Q: What is the target, and where does the binder sit on it?

The target sequence is: MSVAAVVVSYNRLDYLKKCLKALEEQTRPLDEIIVVENGSTDGSADYIRQNHPGITLFETGANLGGAGGFAWGVEIALKHGHSSAWLMDDDAEPRKDALAPLLEAMESEPRPGFAAPLVEDDKGDIVQGNLPTISTDPLAQLRAQKLGGIALAHATFVGVLVDLKLAATMPLPHADFFIWFDDVEYTKRLARASFGVHVVNARMKHPNNAGVLDMGGRLYYYLRNQLWITRLNPRPWSLTQRPIFRLAELLVLALRQFRVASNKTLWLSSSLRGLSEGLLRLPTARRPGELLDSLPSDKRNRLAAWP

The starting binder sequence is: MSRSIKLYEIKIYREVANLNAWYYNKYKDDAEGGFADGYTEENHQGFKDEVAKYNRKIRALEASL

Here is the predicted structure of the unmutated complex.
């Protein structure tokens, strides 16, 4: 059973160095490290070429957001024939023994769609924004129990191990999300097709960033992507997940953002665009192979090869 | 293990124990008359066993605070 790490890199060279070192020092060695380089200007791509020639480096040429980066990373990991992919940002730092228990869960019967670690900061405290969501599906709980774990409805892309056999049967993570909630949407799909499991003794370090009160233009992504998740995961029997209640919650959130917005014109345009595109559009689904097919044939063939 | 991580683990183990207790009681009538889709008598007892397991984990964590 082979496992690839997928690291999305954007303008965090000092963190990237720690991330790659931690990946190379895993007690269970990775079979491949894939870095999706999202157009950094801090020397990240040159650093990888010069100091890590064994790493698979794919330069997107532009900032595609975390969502675009993970879509490409999963695409490449699938094409290279790996059984699982370990997804993280460049500011994540797995503990040296983090991969082993995640992979043990993934290689067990029943096989989960994903296995998620516990995310902690440099002080060993929880990172609240990366806490996964416990599943209330009793069949998922019974299956997770056989692994000694807790069933999850979804998780973040900070150190999640994904079943690529299952991933091959569904669309890639949706690159159109750009930032935020692509991880929630994708892991929800994996959990529905199988189940997710929390492996609490697998530990990932990640900065514990205080949230910015004023989202500014990013409010567009928050509103749009939340509507997209609701529409892509239609649960009309759940009162709290019905589109009308979701829309009401998002309108309240937009009004709260107005109170802290330093640029009210930006707030208005971001709110209107986010709500309208969230209601009237959906992300373009890309199936495995479709991103590679978008490349010129010589670049596609070089990237598809795995030594 | 930090106090923050221990408190988080206690919280999620308590939540899971409560879910399993609720599943056990919800499907108790099904056990007496037959189990619904995907449930067996072994699965039904499994909910109760999980409550005991997580309560032991909680007690161990609380003792280490």

A: The target is a glycosyltransferase from Actinomycetes. The site includes a helix running from Pro138 to Gln145, loop residues such as Ile126, Ile134 and Ile150, and strand residues Leu118, His198 and Arg203. The 65-residue minibinder meets it mainly through its first and third helices, and every residue numbered above 100 is the target's. All structures and binding effects here are computed, not measured.

Q: Does binding survive leucine in place of Asn20 and threonine in place of Glu50?

A: Yes, and it is predicted to improve greatly. On the binder's first helix, Asn20 only grazes target Gln145, whereas leucine rests against Pro138 and Gln141. Thr50, on the third helix, keeps glutamate's contact with Gln145. Better nonpolar packing plausibly outweighs hydrogen bonds lost near the binder's N-terminus, though neither mutation can be credited alone. This mutant becomes the reference, the design that later mutants are built on and compared with.

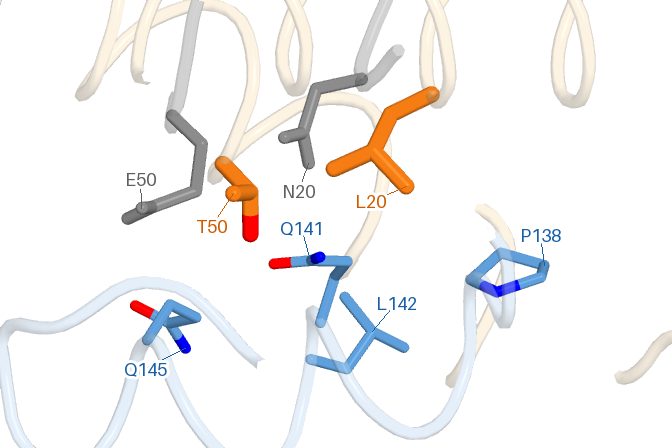
Leucine in place of Asn20 and threonine in place of Glu50 (old side chains gray, new orange), with target Pro138, Gln141, Leu142 and Gln145 in blue. These views use one predicted model apiece and draw its polar contacts as dashes; the text counts only contacts that most of the models share.

Q: What is expected of tyrosine in place of Val16 and threonine in place of Lys53?

A: Binding is likely much impaired. Tyrosine keeps valine's contacts with target Gln141 and Ile150 and adds hydrogen bonds to the backbone of Gln141 and Leu142, while Thr53 loses lysine's hydrogen bond to Gln145. The ring may be too bulky here, but the two effects cannot be separated.

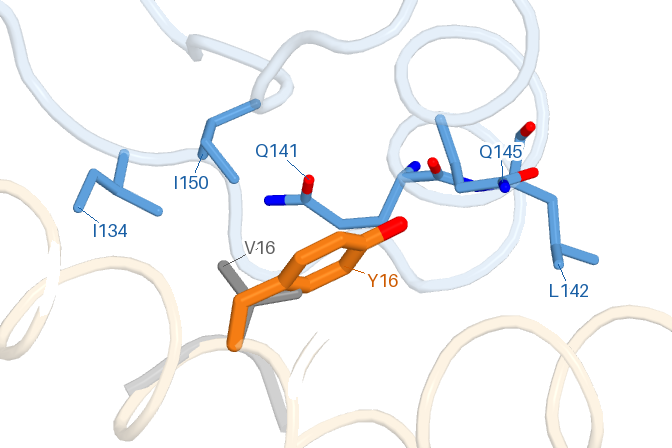
Tyrosine in place of Val16, with target Gln141, Leu142 and Ile150.

Q: Up, down or flat: where does binding go with glutamate in place of Val16 and methionine in place of Leu20?

A: Down, by prediction. Methionine covers target Pro138 and Gln141 as leucine does. Glutamate lies against Ile134 and Ile150, so a charge among hydrocarbon side chains is the likelier cost.

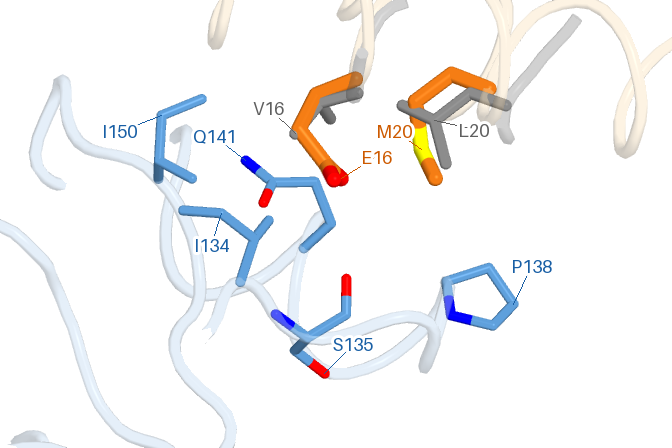
Glutamate in place of Val16 and methionine in place of Leu20, with target Ile134, Pro138, Gln141 and Ile150.

Q: Does tyrosine in place of Glu15 make the binder stick better?

A: No, predicted binding stays roughly where it is. This first-helix glutamate hardly reaches target Ile134. The ring does lie against it, but the added contact brings no evident benefit.

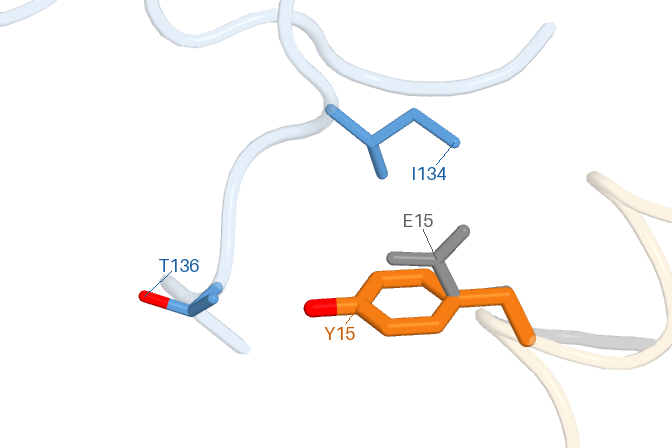
Tyrosine in place of Glu15, with target Ile134 and Thr136.

Q: Would you expect methionine in place of both Leu20 and Thr50 to destabilise the complex?

A: No, stability likely stays the same. Met20 keeps leucine's partners, and Met50 extends beyond target Gln145 to Gln141 and Leu142, while binder Tyr54 loses touch with Ile150. Methionine seems acceptable at position 20, which strengthens the suspicion against Glu16 earlier.

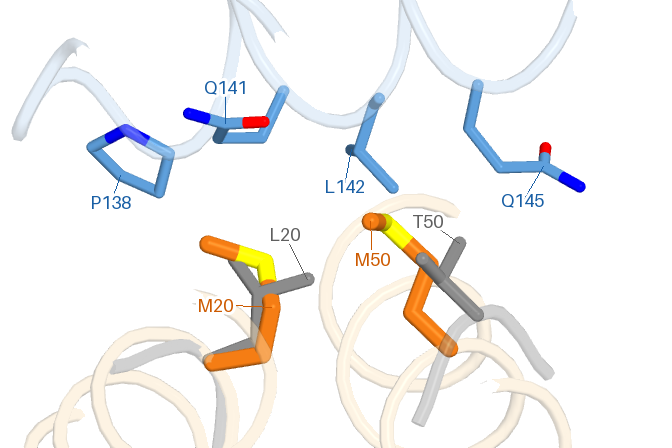
Methionine in place of Leu20 and Thr50, with target Pro138, Gln141, Leu142 and Gln145.

Q: Does binding stay intact with histidine in place of Thr50 and lysine in place of Tyr54?

A: No, it is predicted to weaken sharply. Tyr54, on the third helix, lies against target Gln145 and Ile150 and hydrogen-bonds to the Gly149 backbone; lysine offers only a hydrogen bond to Gln145. Histidine adds contact with Leu142, but binder Leu20 parts from Gln141. A charge near Ile150, an awkward histidine fit, or both could be responsible.

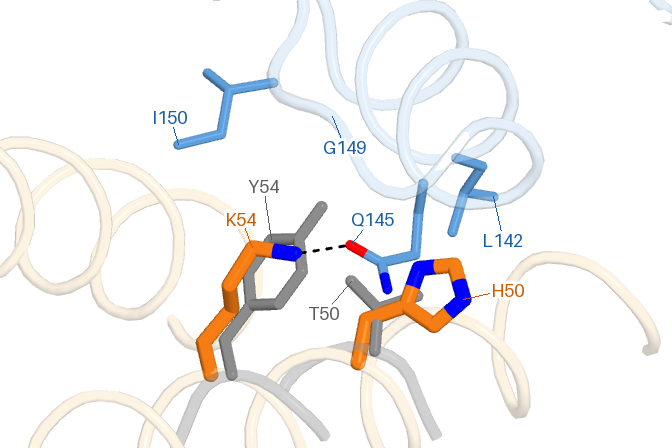
Histidine in place of Thr50 and lysine in place of Tyr54, with target Leu142, Gln145, Gly149 and Ile150.

Q: What is the expected outcome of methionine in place of Phe47 and leucine in place of Tyr54?

A: Likely comparable to the reference. Methionine, also hydrophobic, takes over phenylalanine's contacts with target Pro138 and Leu142. Leucine gives up the Gly149 hydrogen bond and only skims Gln145 and Ile150.

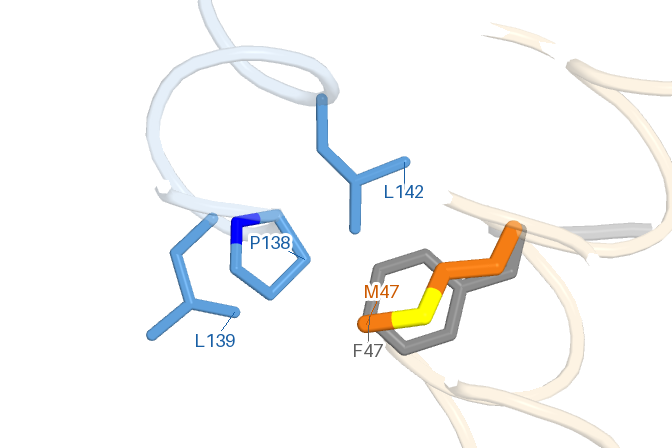
Methionine in place of Phe47, with target Pro138, Leu139 and Leu142.

Q: Up, down or flat for leucine in place of Tyr54 alone?

A: Flat, in the predictions. The same contacts fade, so tyrosine's ring and hydrogen bond appear dispensable. Their loss alone therefore probably does not explain the mutant carrying Lys54 and His50.

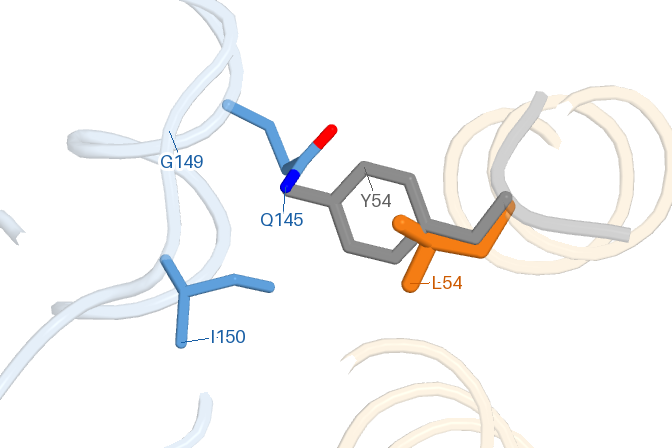
Leucine in place of Tyr54, with target Gln145, Gly149 and Ile150.

Q: Does leucine in place of Tyr13 tighten binding?

A: No, modelled binding hardly moves. Tyrosine on the first helix leans on target Ile150, and the shorter leucine scarcely reaches it, suggesting that this particular contact contributes little.

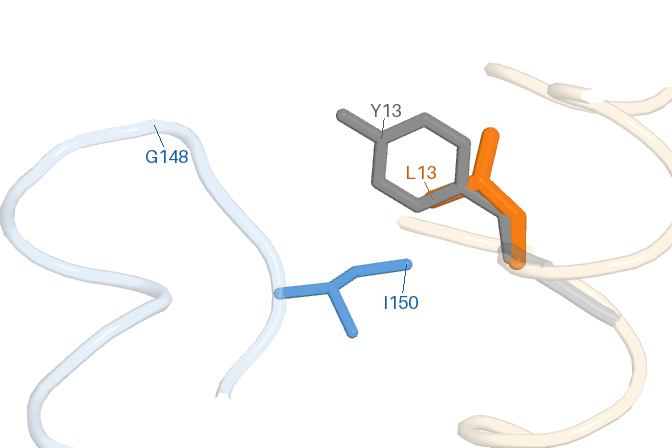
Leucine in place of Tyr13, with target Gly148 and Ile150.

Q: Would methionine in place of Ile5 destabilise the complex?

A: No, stability is likely unchanged. Near the start of the first helix, methionine keeps isoleucine's contacts with target Leu118 and Arg203 and adds Ile126. Either hydrophobic side chain seems to suit this patch.

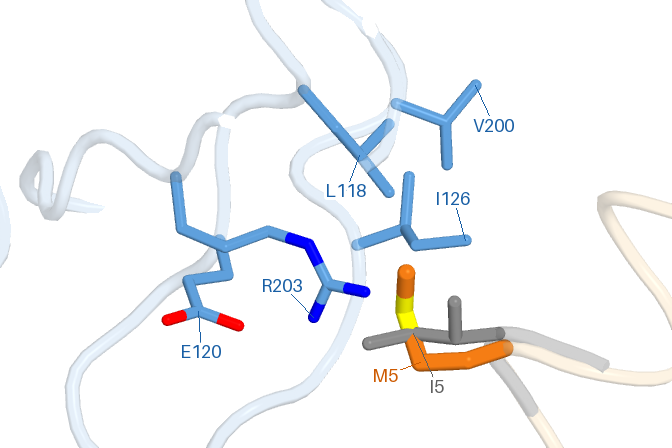
Methionine in place of Ile5, with target Leu118, Ile126 and Arg203.

Q: Does binding survive tyrosine in place of Leu19 and asparagine in place of Gly46?

A: Yes, it is predicted to stay about level. Leu19 touches target Thr136; tyrosine also hydrogen-bonds to that residue's backbone and reaches Pro138. Asparagine meets Leu142, which glycine only brushes. The contacts do not explain why these additions gain nothing.

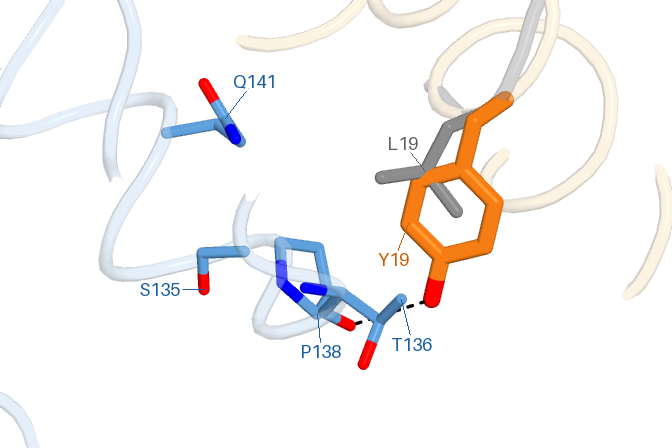
Tyrosine in place of Leu19, with target Thr136 and Pro138.

Q: How should aspartate in place of Glu9 and isoleucine in place of Val16 compare with the reference?

A: Binding is likely far weaker. The shorter aspartate nearly loses target Val200. Isoleucine adds Ile134 to valine's contacts, but binder Leu20 separates from Gln141. Even one extra carbon at position 16 may wedge the surfaces apart, although aspartate could share the blame.

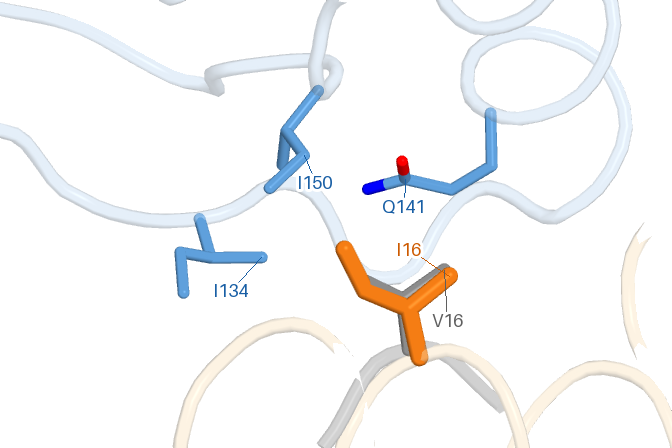
Isoleucine in place of Val16, with target Ile134, Gln141 and Ile150.

Q: Up, down or flat with tryptophan in place of Phe47 and leucine in place of Lys53?

A: Up, as computed. Tryptophan preserves the packing against target Pro138 and Leu142, and its ring NH donates a hydrogen bond to the Pro138 backbone, which phenylalanine cannot do. Leucine trades lysine's hydrogen bond with Gln145 for packing against it, and binder Tyr39 gains contact with Leu139. Either mutation may contribute, and both enter the reference.

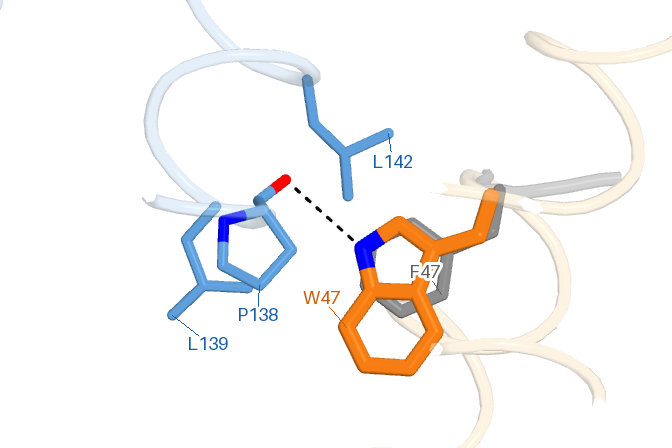
Tryptophan in place of Phe47, with target Pro138, Leu139 and Leu142.

Q: Do glutamate in place of Ile5 and leucine in place of Glu9 make the binder stick better?

A: No, predicted binding gets worse. Glu5 forms a salt bridge with target Arg203 but abandons Leu118, and binder Tyr8 loses Ile126. Leu9 still touches Val200. The ion pair probably fails to repay the lost hydrophobic packing, though leucine's part is not isolated.

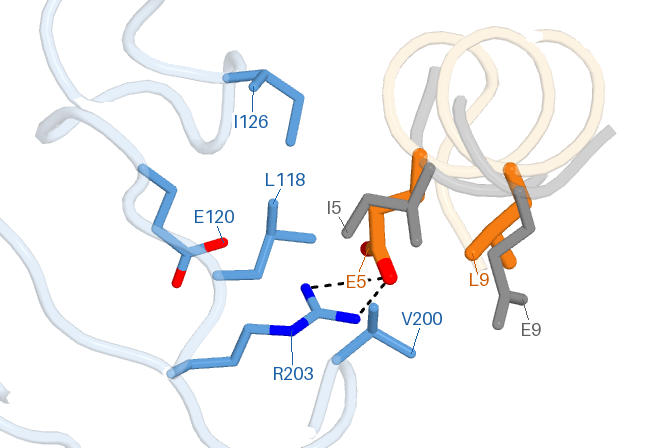
Glutamate in place of Ile5 and leucine in place of Glu9, with target Leu118, Ile126, Val200 and Arg203.

Q: Would you expect lysine in place of Glu9 and valine in place of Leu19 to destabilise the complex?

A: No, stability likely holds steady. Lysine keeps the contact with target Val200, and valine the one with Thr136. Since charge reversal is tolerated, reach may matter more than charge at position 9.

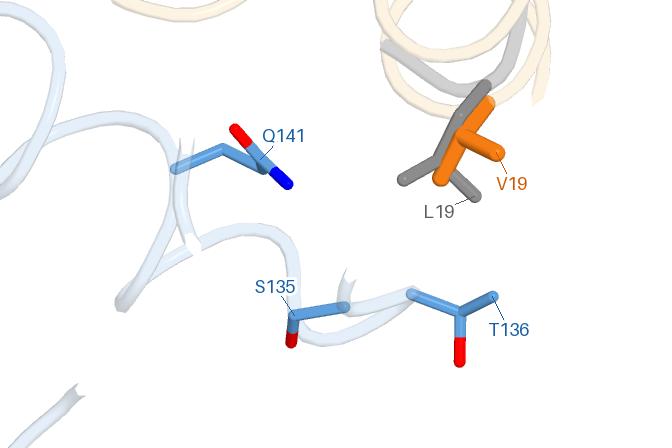
Valine in place of Leu19, with target Ser135, Thr136 and Gln141.

Q: Does binding survive methionine in place of Gly34?

A: Yes, and it is predicted to improve. Neither residue, on the binder's second helix, makes lasting contact with the target, so contacts do not explain the gain. Methionine favors helices more than glycine does and may steady the fold. The mutation joins the reference.

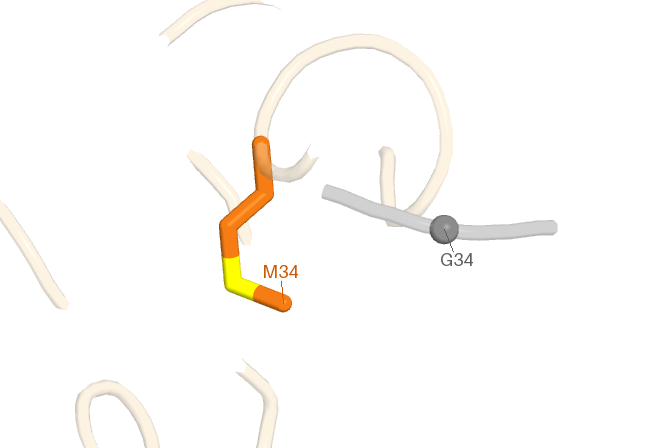
Methionine in place of Gly34, with the old binder laid onto the new pose and no target residue near enough to draw.

Q: What is expected of arginine in place of Glu15 and valine in place of Leu61?

A: Binding is likely comparable to the reference. Arginine rests on target Ile134 just as glutamate does in this reference, suggesting indifference to charge there. Position 61, late in the third helix, has no persistent target contact either way.

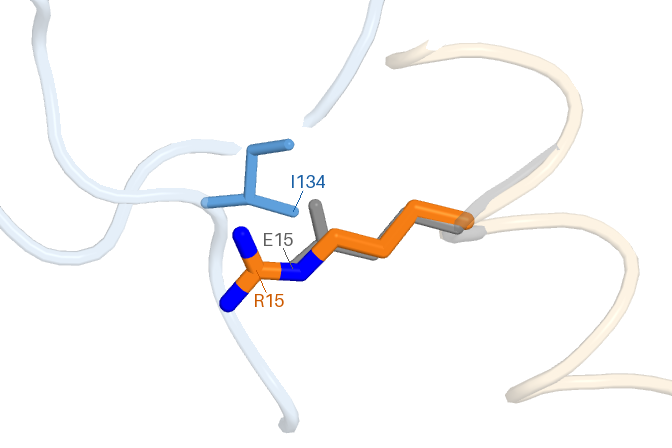
Arginine in place of Glu15, with target Ile134.

Q: Which design comes out best overall?

A: The one carrying Leu20, Met34, Trp47, Thr50 and Leu53, which is predicted to bind far better than the start.

Its sequence is: MSRSIKLYEIKIYREVANLLAWYYNKYKDDAEGMFADGYTEENHQGWKDTVALYNRKIRALEASL

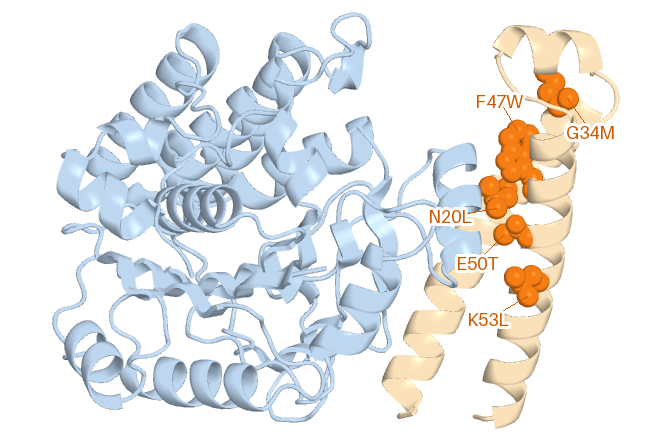
The whole final complex, with the target pale blue, the binder pale orange and side chains that differ from the start as orange spheres.

Q: What does this target want from a binder?

A: The predictions favor a largely hydrophobic face across two helices. On the first, binder Ile5 and Tyr8 cover target Leu118 and Ile126, Tyr8 hydrogen-bonds to His198, and Ile12 meets Ile134 and Ile150, though no mutant tests positions 8 or 12. Favored choices are isoleucine or methionine at 5, a small valine at 16, and leucine or methionine at 20 against Pro138 and Gln141.

On the third helix, they favor Trp47 against target Pro138 and Leu142, together with uncharged Thr50 and Leu53 beside Gln145. Away from the interface, methionine is preferred to glycine at 34. Binder positions 13, 15 and 19 appear tolerant.

They disfavor larger or charged residues at 16, glutamate at 5, aspartate at 9, and His50 with Lys54, although each of these warnings rests on paired mutations. Extra contacts alone are no guarantee of better predicted binding.